Side chains at the interface of a minibinder and a transcriptional regulator

The target is a transcriptional regulator, or possibly one domain of it: MQISSRFTIAIHIFVCIKTFEEDHKITSEFLASSTNVNPVIIRKILLQLKSSGLIEVQRGSGGSSIAKPLDQISFLDIYKAVECIEKGKLFHFHENPNQECPVGKNIHNILDDKLEQVQKALEDELKKITLDQVINDLKKFIK

The starting design is a 63-residue minibinder: SYQEAWRATLEIFMTVIDLFLDKDGYIDPDEKDKVIEEYKRIAGEDANEEIISEMIDLFLELQ

Predicted starting complex, target first:
């Protein structure tokens, strides 16, 4: 699973933290119950979010809190935090094309810039969406 | 930098920890040294023992 599963779970985690922080200590068990996701996946994502400076985890209790203002946490920040392999690269180039073939010799020369253009477009769109937008949208559905 | 070292350690940790999880997805705290040894086998000269120890402790606290 590349983009959708860990990414949407991570957003669900942030929404839970912000929504319930005044009423609950936000633990991995609480998050696992809300997301209906295996607790080990939750713990891994929490470490990734901490590693990226997006959350803090309190020692001893395991409670989590958001480390930055919500309007400073973009979808791009979250995407990069939870994509372990290739640091969120959409495309994975095949290795060692045959250098004795004119196509194999030049395939990077003809594709690299185009793939980077698509990657940049994805990242530019992810930058536009921030957690405050998501939290504000949730307020329309709950009290 | 510390942040870069933490991220590099996390990449290896994420794969290593799966080898030590029980059937319920938990790790026995007594396995910590074995996790560190497997991490060091993969990381080689790039191993950061201080960071992996802190990372495992935090993972255990999240259980």
């Amino acid at each position: 699973m590349q983009i959708s599963s860990r990414f949407t779970i991570a957003i669900h985690i942030f929404v839970c933290i912000k929504t319930f922080e005044e009423d609950h200590k936000i633990t991995s068990e609480f998050l696992a119950s809300s997301t209906n996701v295996n607790p080990v996946i939750i713990r891994k994502i929490l470490l990734q979010l901490k590693s990226s400076g997006l959350i803090e985890v309190q020692r001893g209790s395991g409670g989590s809190s958001i480390a930055k203002p919500l309007d400073q946490i973009s979808f791009l920040d979250i995407y990069k935090a939870v994509e372990c392999i290739e640091k969120g690269k959409l495309f994975h180039f095949h290795e060692n094309p045959n250098q004795e073939c004119p196509v194999g010799k030049n395939i990077h020369n003809i594709l690299d810039d185009k793939l980077e253009q698509v990657q940049k477009a994805l990242e530019d769109e992810l930058k536009k969406i921030t957690l405050d937008q998501v939290i504000n949208d949730l307020k329309k559905f709950i009290k | 930098s510390y942040q870069e070292a933490w991220r590099a350690t996390l990449e290896i940790f994420m794969t290593v920890i799966d080898l030590f999880l029980d059937k319920d997805g938990y790790i026995d705290p007594d396995e910590k040294d074995k996790v560190i040894e497997e991490y060091k086998r993969i990381a080689g000269e790039d191993a950061n023992e201080e960071i992996i120890s802190e990372m495992i402790d935090l993972f255990l606290e999240l259980q």

The site centres on a helical stretch of the target, where hydrophobic Val40 and Leu47 sit beside positively charged Arg43 and Lys44. Nearby are the target's Ser28, a strand carrying Val57 and a loop carrying Arg59 and Gly60. The binder meets this surface mainly with its first helix (Trp6, Leu10, Phe13, Met14, Asp18) and its third (Leu58, Phe59, Glu61, Leu62).

Each mutant makes one substitution in the incumbent, the best design so far, and is compared with it. All structures and outcomes come from computational prediction, and none has been confirmed by experiment.

The Q63I change seems to do nothing to predicted binding. At the binder's C-terminal tip, Gln63 rests against the target's Arg43. Isoleucine gives that up and makes a backbone hydrogen bond to the target's Ser28, while the binder's Arg7 gains a hydrogen bond to the target's Ser52. The trade appears to be even, and the starting design remains the incumbent.

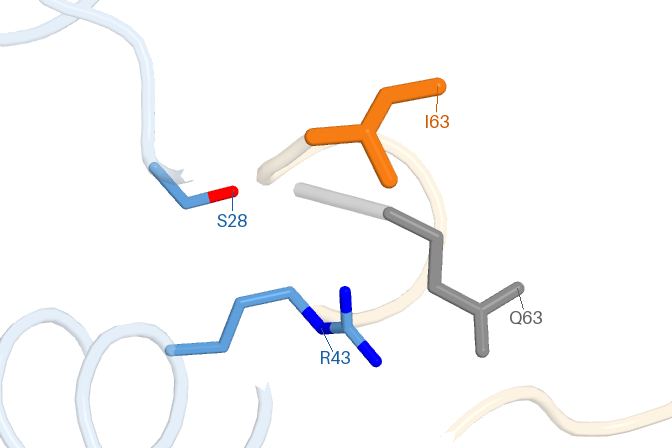
Q63I beside the target's Ser28 and Arg43, with the old side chain in gray, the new one in orange and target residues in blue. The close-ups each come from a single predicted structure, whose polar contacts are dashed; the description keeps to bonds found in a majority of the models.

Relative to the incumbent, E61D is predicted to make a better binder. Glu61, on the third helix, lies against the target's Arg59, forms a salt bridge with it and hydrogen bonds to the backbone of Gly60. Aspartate keeps all of this and also nestles against Gly60, so the shorter acid may fit this loop more snugly. A new hydrogen bond from the binder's Gln3 to the backbone of the target's Ser51 could contribute too. This mutant becomes the incumbent.

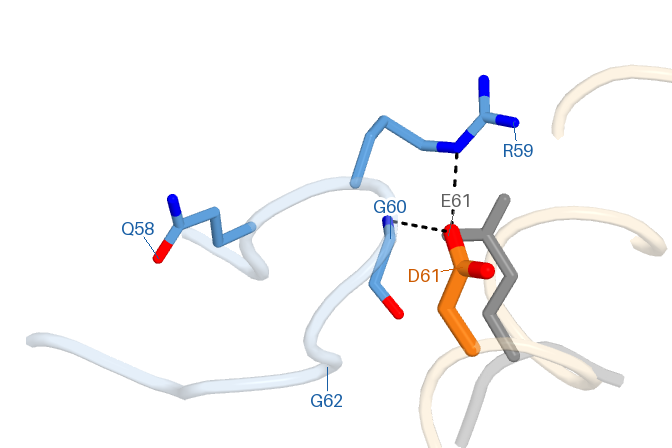
E61D with the target's Gln58, Arg59, Gly60 and Gly62.

Following D61P, the modelled complex shows impaired binding. Proline has no charge to offer the target's Arg59, tends to disturb helices, and here makes no lasting contact. The binder shifts, and its Leu58 loses the target's Lys50 and Arg59 while its Leu62 loses a hydrogen bond to Ser28. Its Tyr26 gains hydrogen bonds to the target's Glu29 and Arg43, but its Lys32 ends up near the like charge of Arg59. Asp61 stays.

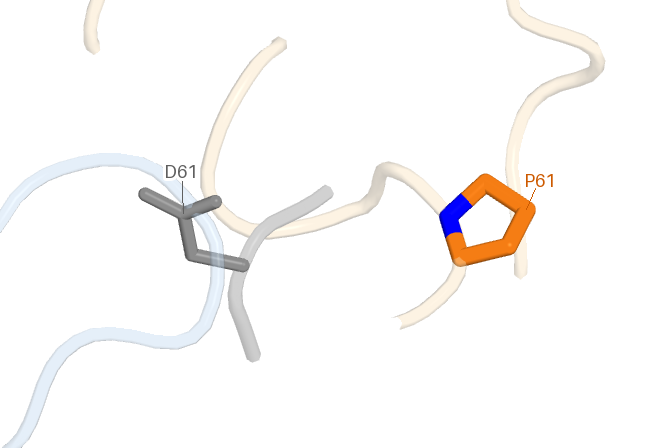
D61P, with the old binder laid onto the new pose and no target residue close enough to draw.

The Y26Q mutant's predicted affinity is seemingly about the same as the incumbent's. Tyr26 sits in a binder loop and only grazes the target's Arg43, as does the glutamine that replaces it. The aromatic ring apparently adds little to the interface in this pose, and the substitution is not kept.

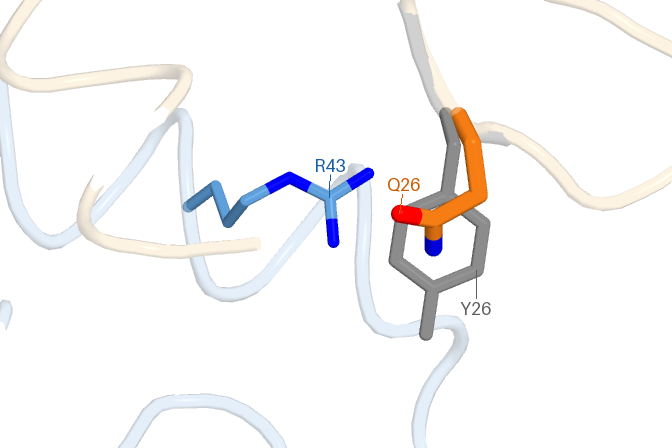
Y26Q next to the target's Arg43.

On this prediction, I17Q would make binding much weaker. Ile17, on the first helix, hardly reaches the target's Lys44. Glutamine makes fuller contact with it, and the binder's Trp6 gains a hydrogen bond to the target's Ser51, so the contacts don't explain the loss. One possibility is that the binder needs a hydrophobic residue here to support its own fold. Ile17 is retained.

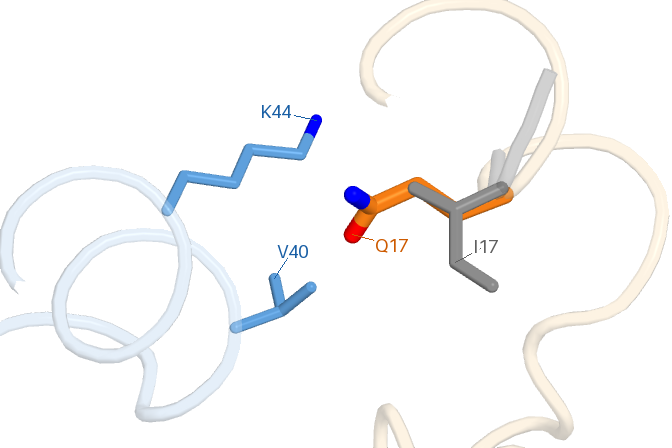
I17Q with the target's Val40 and Lys44.

For the L62Q mutant, we'd expect binding to be weaker than the incumbent's. Leu62, at the end of the third helix, tucks among the target's Arg43, Leu46, Leu47, Val57 and Gly62, and its backbone hydrogen bonds to Ser28. Glutamine adds a bond to the Ser28 backbone, and the binder's Asp61 gains one to the target's Ser61, but contact with Leu46, Leu47 and Gly62 goes. Polar bonds seem a poor exchange for filling a greasy pocket, and the incumbent stands.

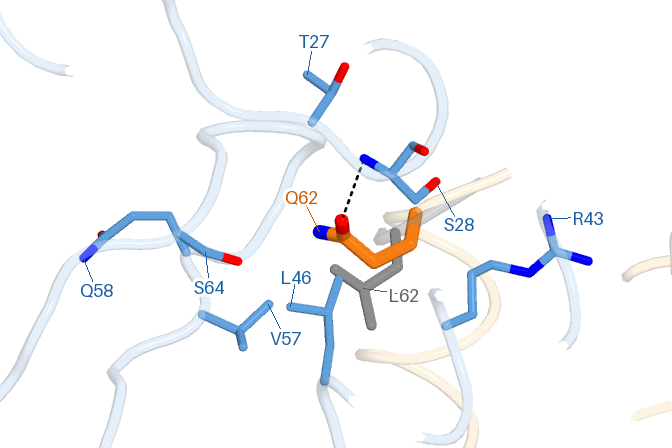
L62Q among target residues including Ser28, Arg43, Leu46 and Val57.

The L62Y change seems to hurt predicted binding badly. Tyrosine keeps the backbone bond to the target's Ser28 and presses against Ser28, Arg43, Leu46 and Val57, but loses Leu47 and Gly62. The binder's Met55 picks up contact with Leu47 without rescuing the result. The rigid ring and its hydroxyl are probably ill suited to the space leucine fills, so Leu62 stays.

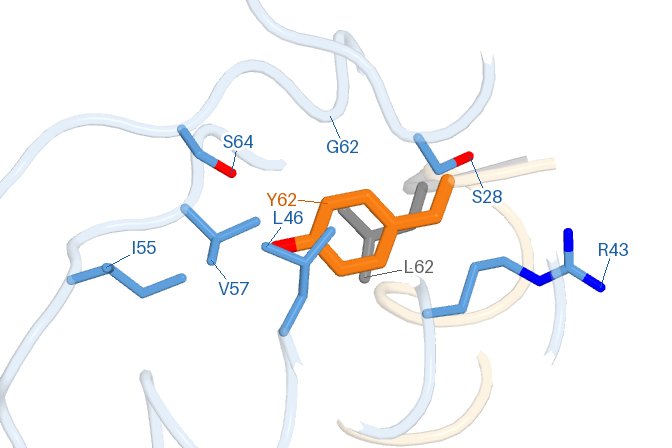
L62Y with target residues including Ser28, Arg43, Leu46, Val57 and Gly62.

Compared with the incumbent, R7K gives an equivalent binder in the prediction. Arg7, on the first helix, brushes the target's Ser51 and Ser52, whereas lysine brushes only Ser51. The hydrogen bond from the binder's Gln3 to the Ser51 backbone also disappears, at no evident cost. Either positive side chain seems acceptable at this edge of the site, and Arg7 is carried forward.

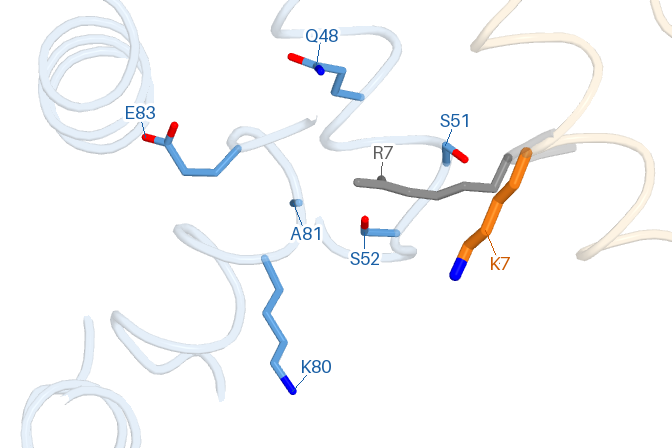
R7K near target residues including Ser51, Ser52 and Ala81.

Following F59W, the complex shows improved binding in the model. Phe59, on the third helix, lies against the target's Arg43 and Leu47. Tryptophan holds both and extends to Val40 and Lys44. Its larger ring system plausibly covers more of the nonpolar surface of this helix, including the hydrocarbon stems of the arginine and lysine. Although the binder's Gln3 loses its bond to the target's Ser51, this mutant becomes the incumbent, carrying E61D and F59W.

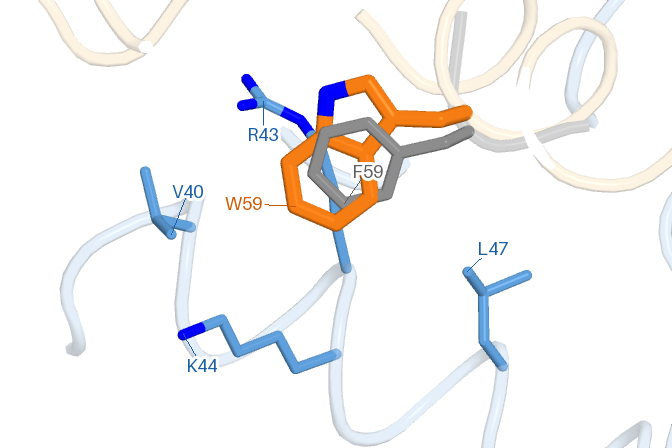
F59W against the target's Val40, Arg43, Lys44 and Leu47.

With Trp59 in place, the L62Y mutant's computed affinity appears far lower than the incumbent's. Tyrosine keeps the backbone bond to the target's Ser28 and adds packing with Ser28 and Leu46, but again loses Leu47. The binder's Gln63 also comes away from the target's Arg43. A large loss in both backgrounds strengthens the inference that tyrosine fits this pocket poorly, and leucine is kept.

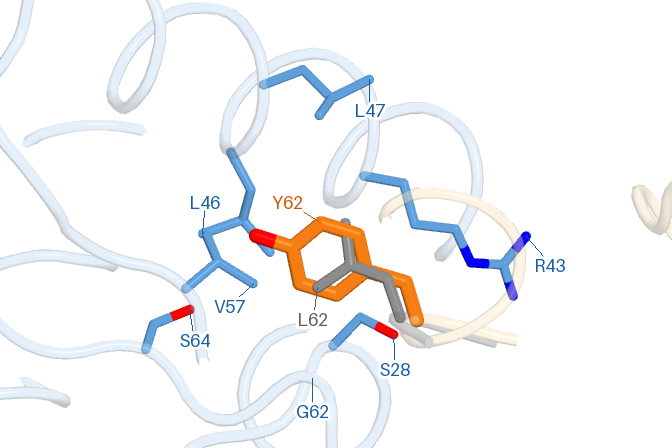
L62Y surrounded by target residues including Ser28, Arg43, Leu46, Leu47 and Val57.

On this prediction, G25E would leave binding about where it is. Gly25, in a binder loop, hydrogen bonds through its backbone to the target's Arg43. Glutamate preserves that bond, adds another to the target's Asn38 and leans on Val40. The cost of restraining a flexible, charged side chain may cancel those gains. The incumbent is unchanged.

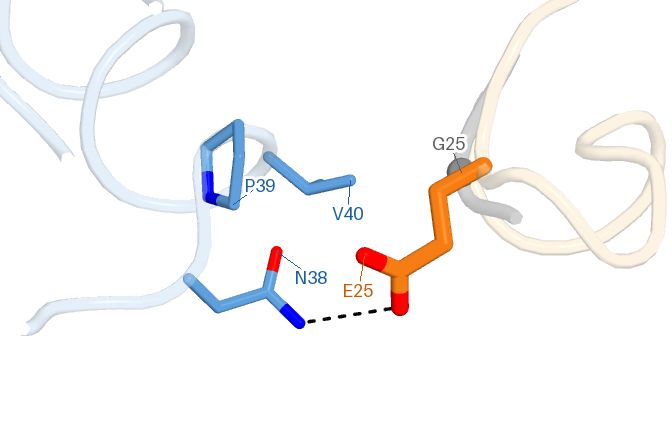
G25E beside the target's Asn38, Pro39 and Val40.

For the F13I mutant, we'd expect binding to be far weaker than the incumbent's. Phe13 reaches from the first helix to the target's Leu47, while the shorter isoleucine finds no consistent partner on the target. The binder's Leu58 takes up contact with Leu47, its Leu21 loses the target's Val40, and the backbone bond to the target's Arg43 passes from Gly25 to Asp24. These scattered changes suggest that the ring also helps organize the binding face. Phe13 stays.

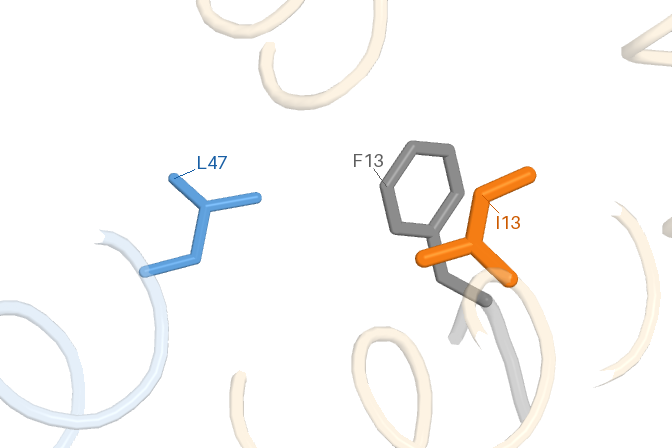
F13I and the target's Leu47.

The L21F change seems to make no real difference to modelled binding. Leu21, in the loop after the first helix, touches the target's Val40, and phenylalanine fails to maintain that contact. The backbone bond to the target's Arg43 again moves from the binder's Gly25 to Asp24. Since these changes are harmless here, they probably don't account for the F13I result by themselves. The incumbent keeps Leu21.

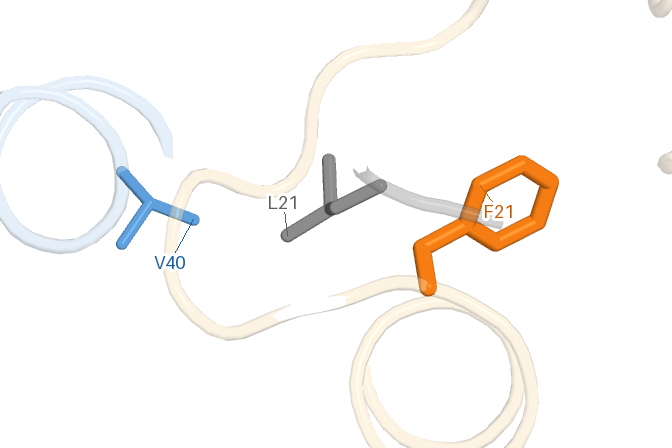
L21F and the target's Val40.

Relative to the incumbent, M55I yields a better predicted binder. Both methionine and isoleucine at this third-helix position only skim the target's Leu47, so direct contact offers little explanation. Around them, the binder's Leu58 gains contact with Leu47 while its Phe13 loses it. The branched, less flexible side chain may be adjusting how the binder's helices settle together. M55I joins E61D and F59W in the incumbent.

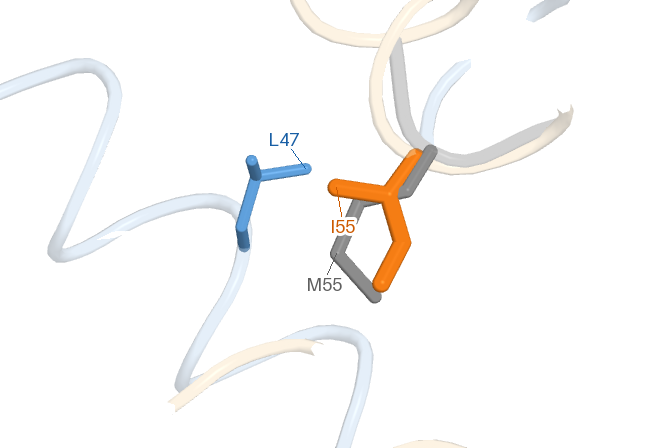
M55I near the target's Leu47.

Following E54F, the complex shows poorer computed binding. Glu54, on the third helix, makes only glancing contact with the target's Lys50, and phenylalanine lies against Arg59 instead. The binder's Trp6 gains a hydrogen bond to the target's Ser51 and its Phe13 regains Leu47, but its Arg7 loses a bond to the backbone of the target's Ala81. Removing a negative charge near Lys50 and Arg59 is a plausible cause of the decline. The substitution is dropped.

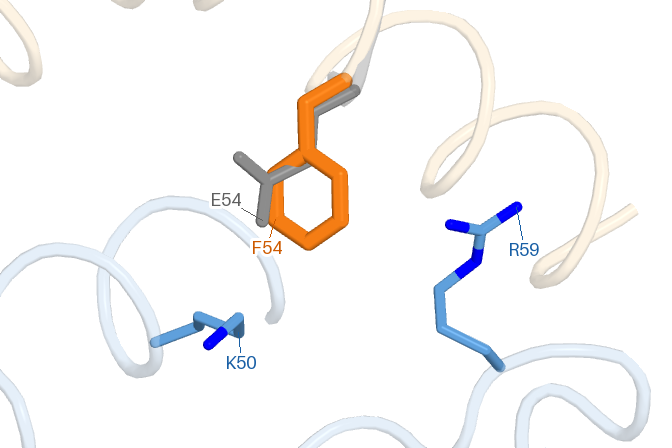
E54F with the target's Lys50 and Arg59.

Seemingly, the E54D mutant's predicted affinity matches the incumbent's. Where glutamate was just within reach of the target's Lys50, aspartate forms a salt bridge with Arg59. The binder's Asp57 and Asp61 both lose their bridges to that arginine, so it has in effect changed partners. Alongside E54F, this suggests that charge matters more than length at position 54. Glu54 remains.

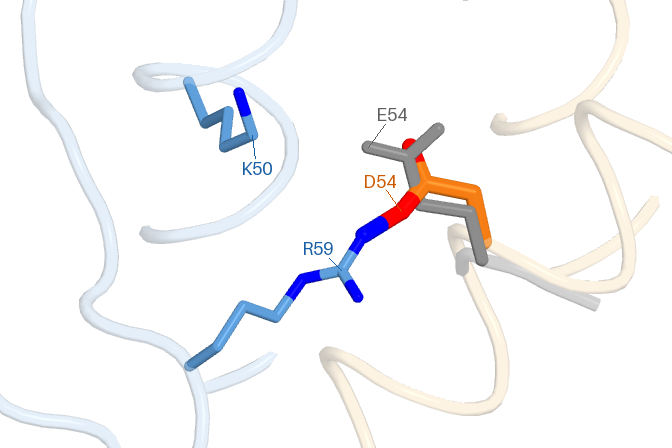
E54D with the target's Lys50 and Arg59.

On this prediction, W59Q would weaken binding greatly. Trp59 spans the target's Val40, Arg43, Lys44 and Leu47, whereas glutamine scarcely reaches Arg43 and Leu47. The binder's Leu58 also loses Leu47, and its Leu62 loses the target's Gly62. Its Phe13 returns to Leu47, and its Arg7 swaps the bond to the target's Ala81 for bonds to Ser52 and the Lys80 backbone. Apparently none of that replaces a broad aromatic surface, and Trp59 stays.

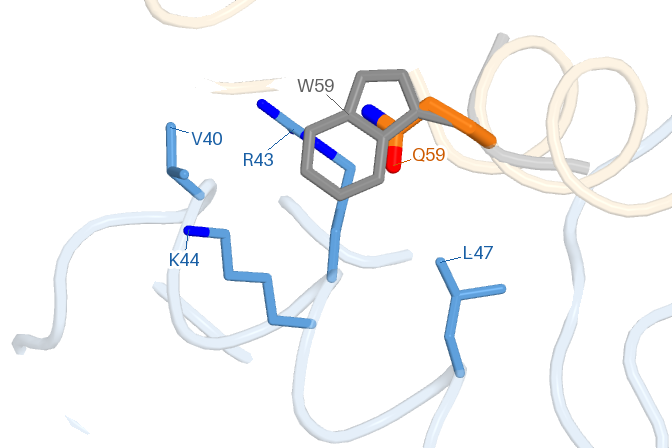
W59Q facing the target's Val40, Arg43, Lys44 and Leu47.

The best design of the series carries M55I, F59W and E61D, and is predicted to bind far better than the start: SYQEAWRATLEIFMTVIDLFLDKDGYIDPDEKDKVIEEYKRIAGEDANEEIISEIIDLWLDLQ

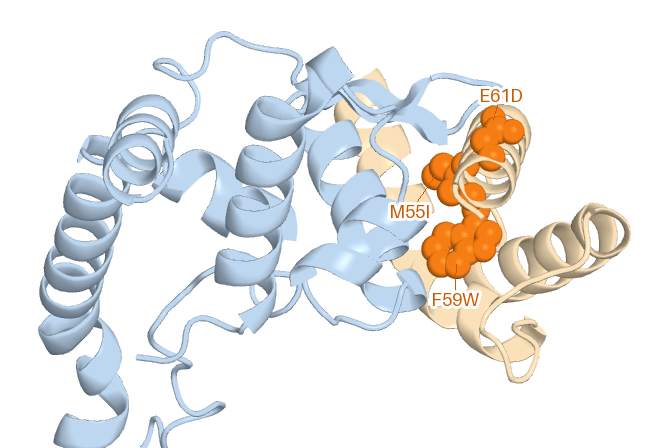
The whole final complex, with the target in pale blue, the binder in pale orange and the side chains that differ from the start as orange spheres.

Against this target, the predictions favor well-fitted hydrophobic side chains at the centre of the site. Binder position 59 does best with a large aromatic across the target's Val40, Arg43, Lys44 and Leu47, with tryptophan ahead of phenylalanine and far ahead of glutamine. Position 62 prefers leucine in the pocket by the target's Leu46 and Val57. The binder's Phe13, Ile17 and Ile55 are favored despite little direct contact in the final model, perhaps because they support the binding face. Its Trp6, Leu10, Met14 and Leu58 add packing, and its Asp18 pairs with the target's Lys44, though none of these is varied here.

Around the target's Arg59, the predictions favor acids on the binder: aspartate at 61, and either glutamate or aspartate at 54. The substitutions tried at positions 7, 21, 25, 26 and 63 make little difference, even when they add hydrogen bonds. The choices to avoid, on these predictions, are glutamine at 17, 59 or 62, tyrosine at 62, isoleucine at 13, phenylalanine at 54 and proline at 61.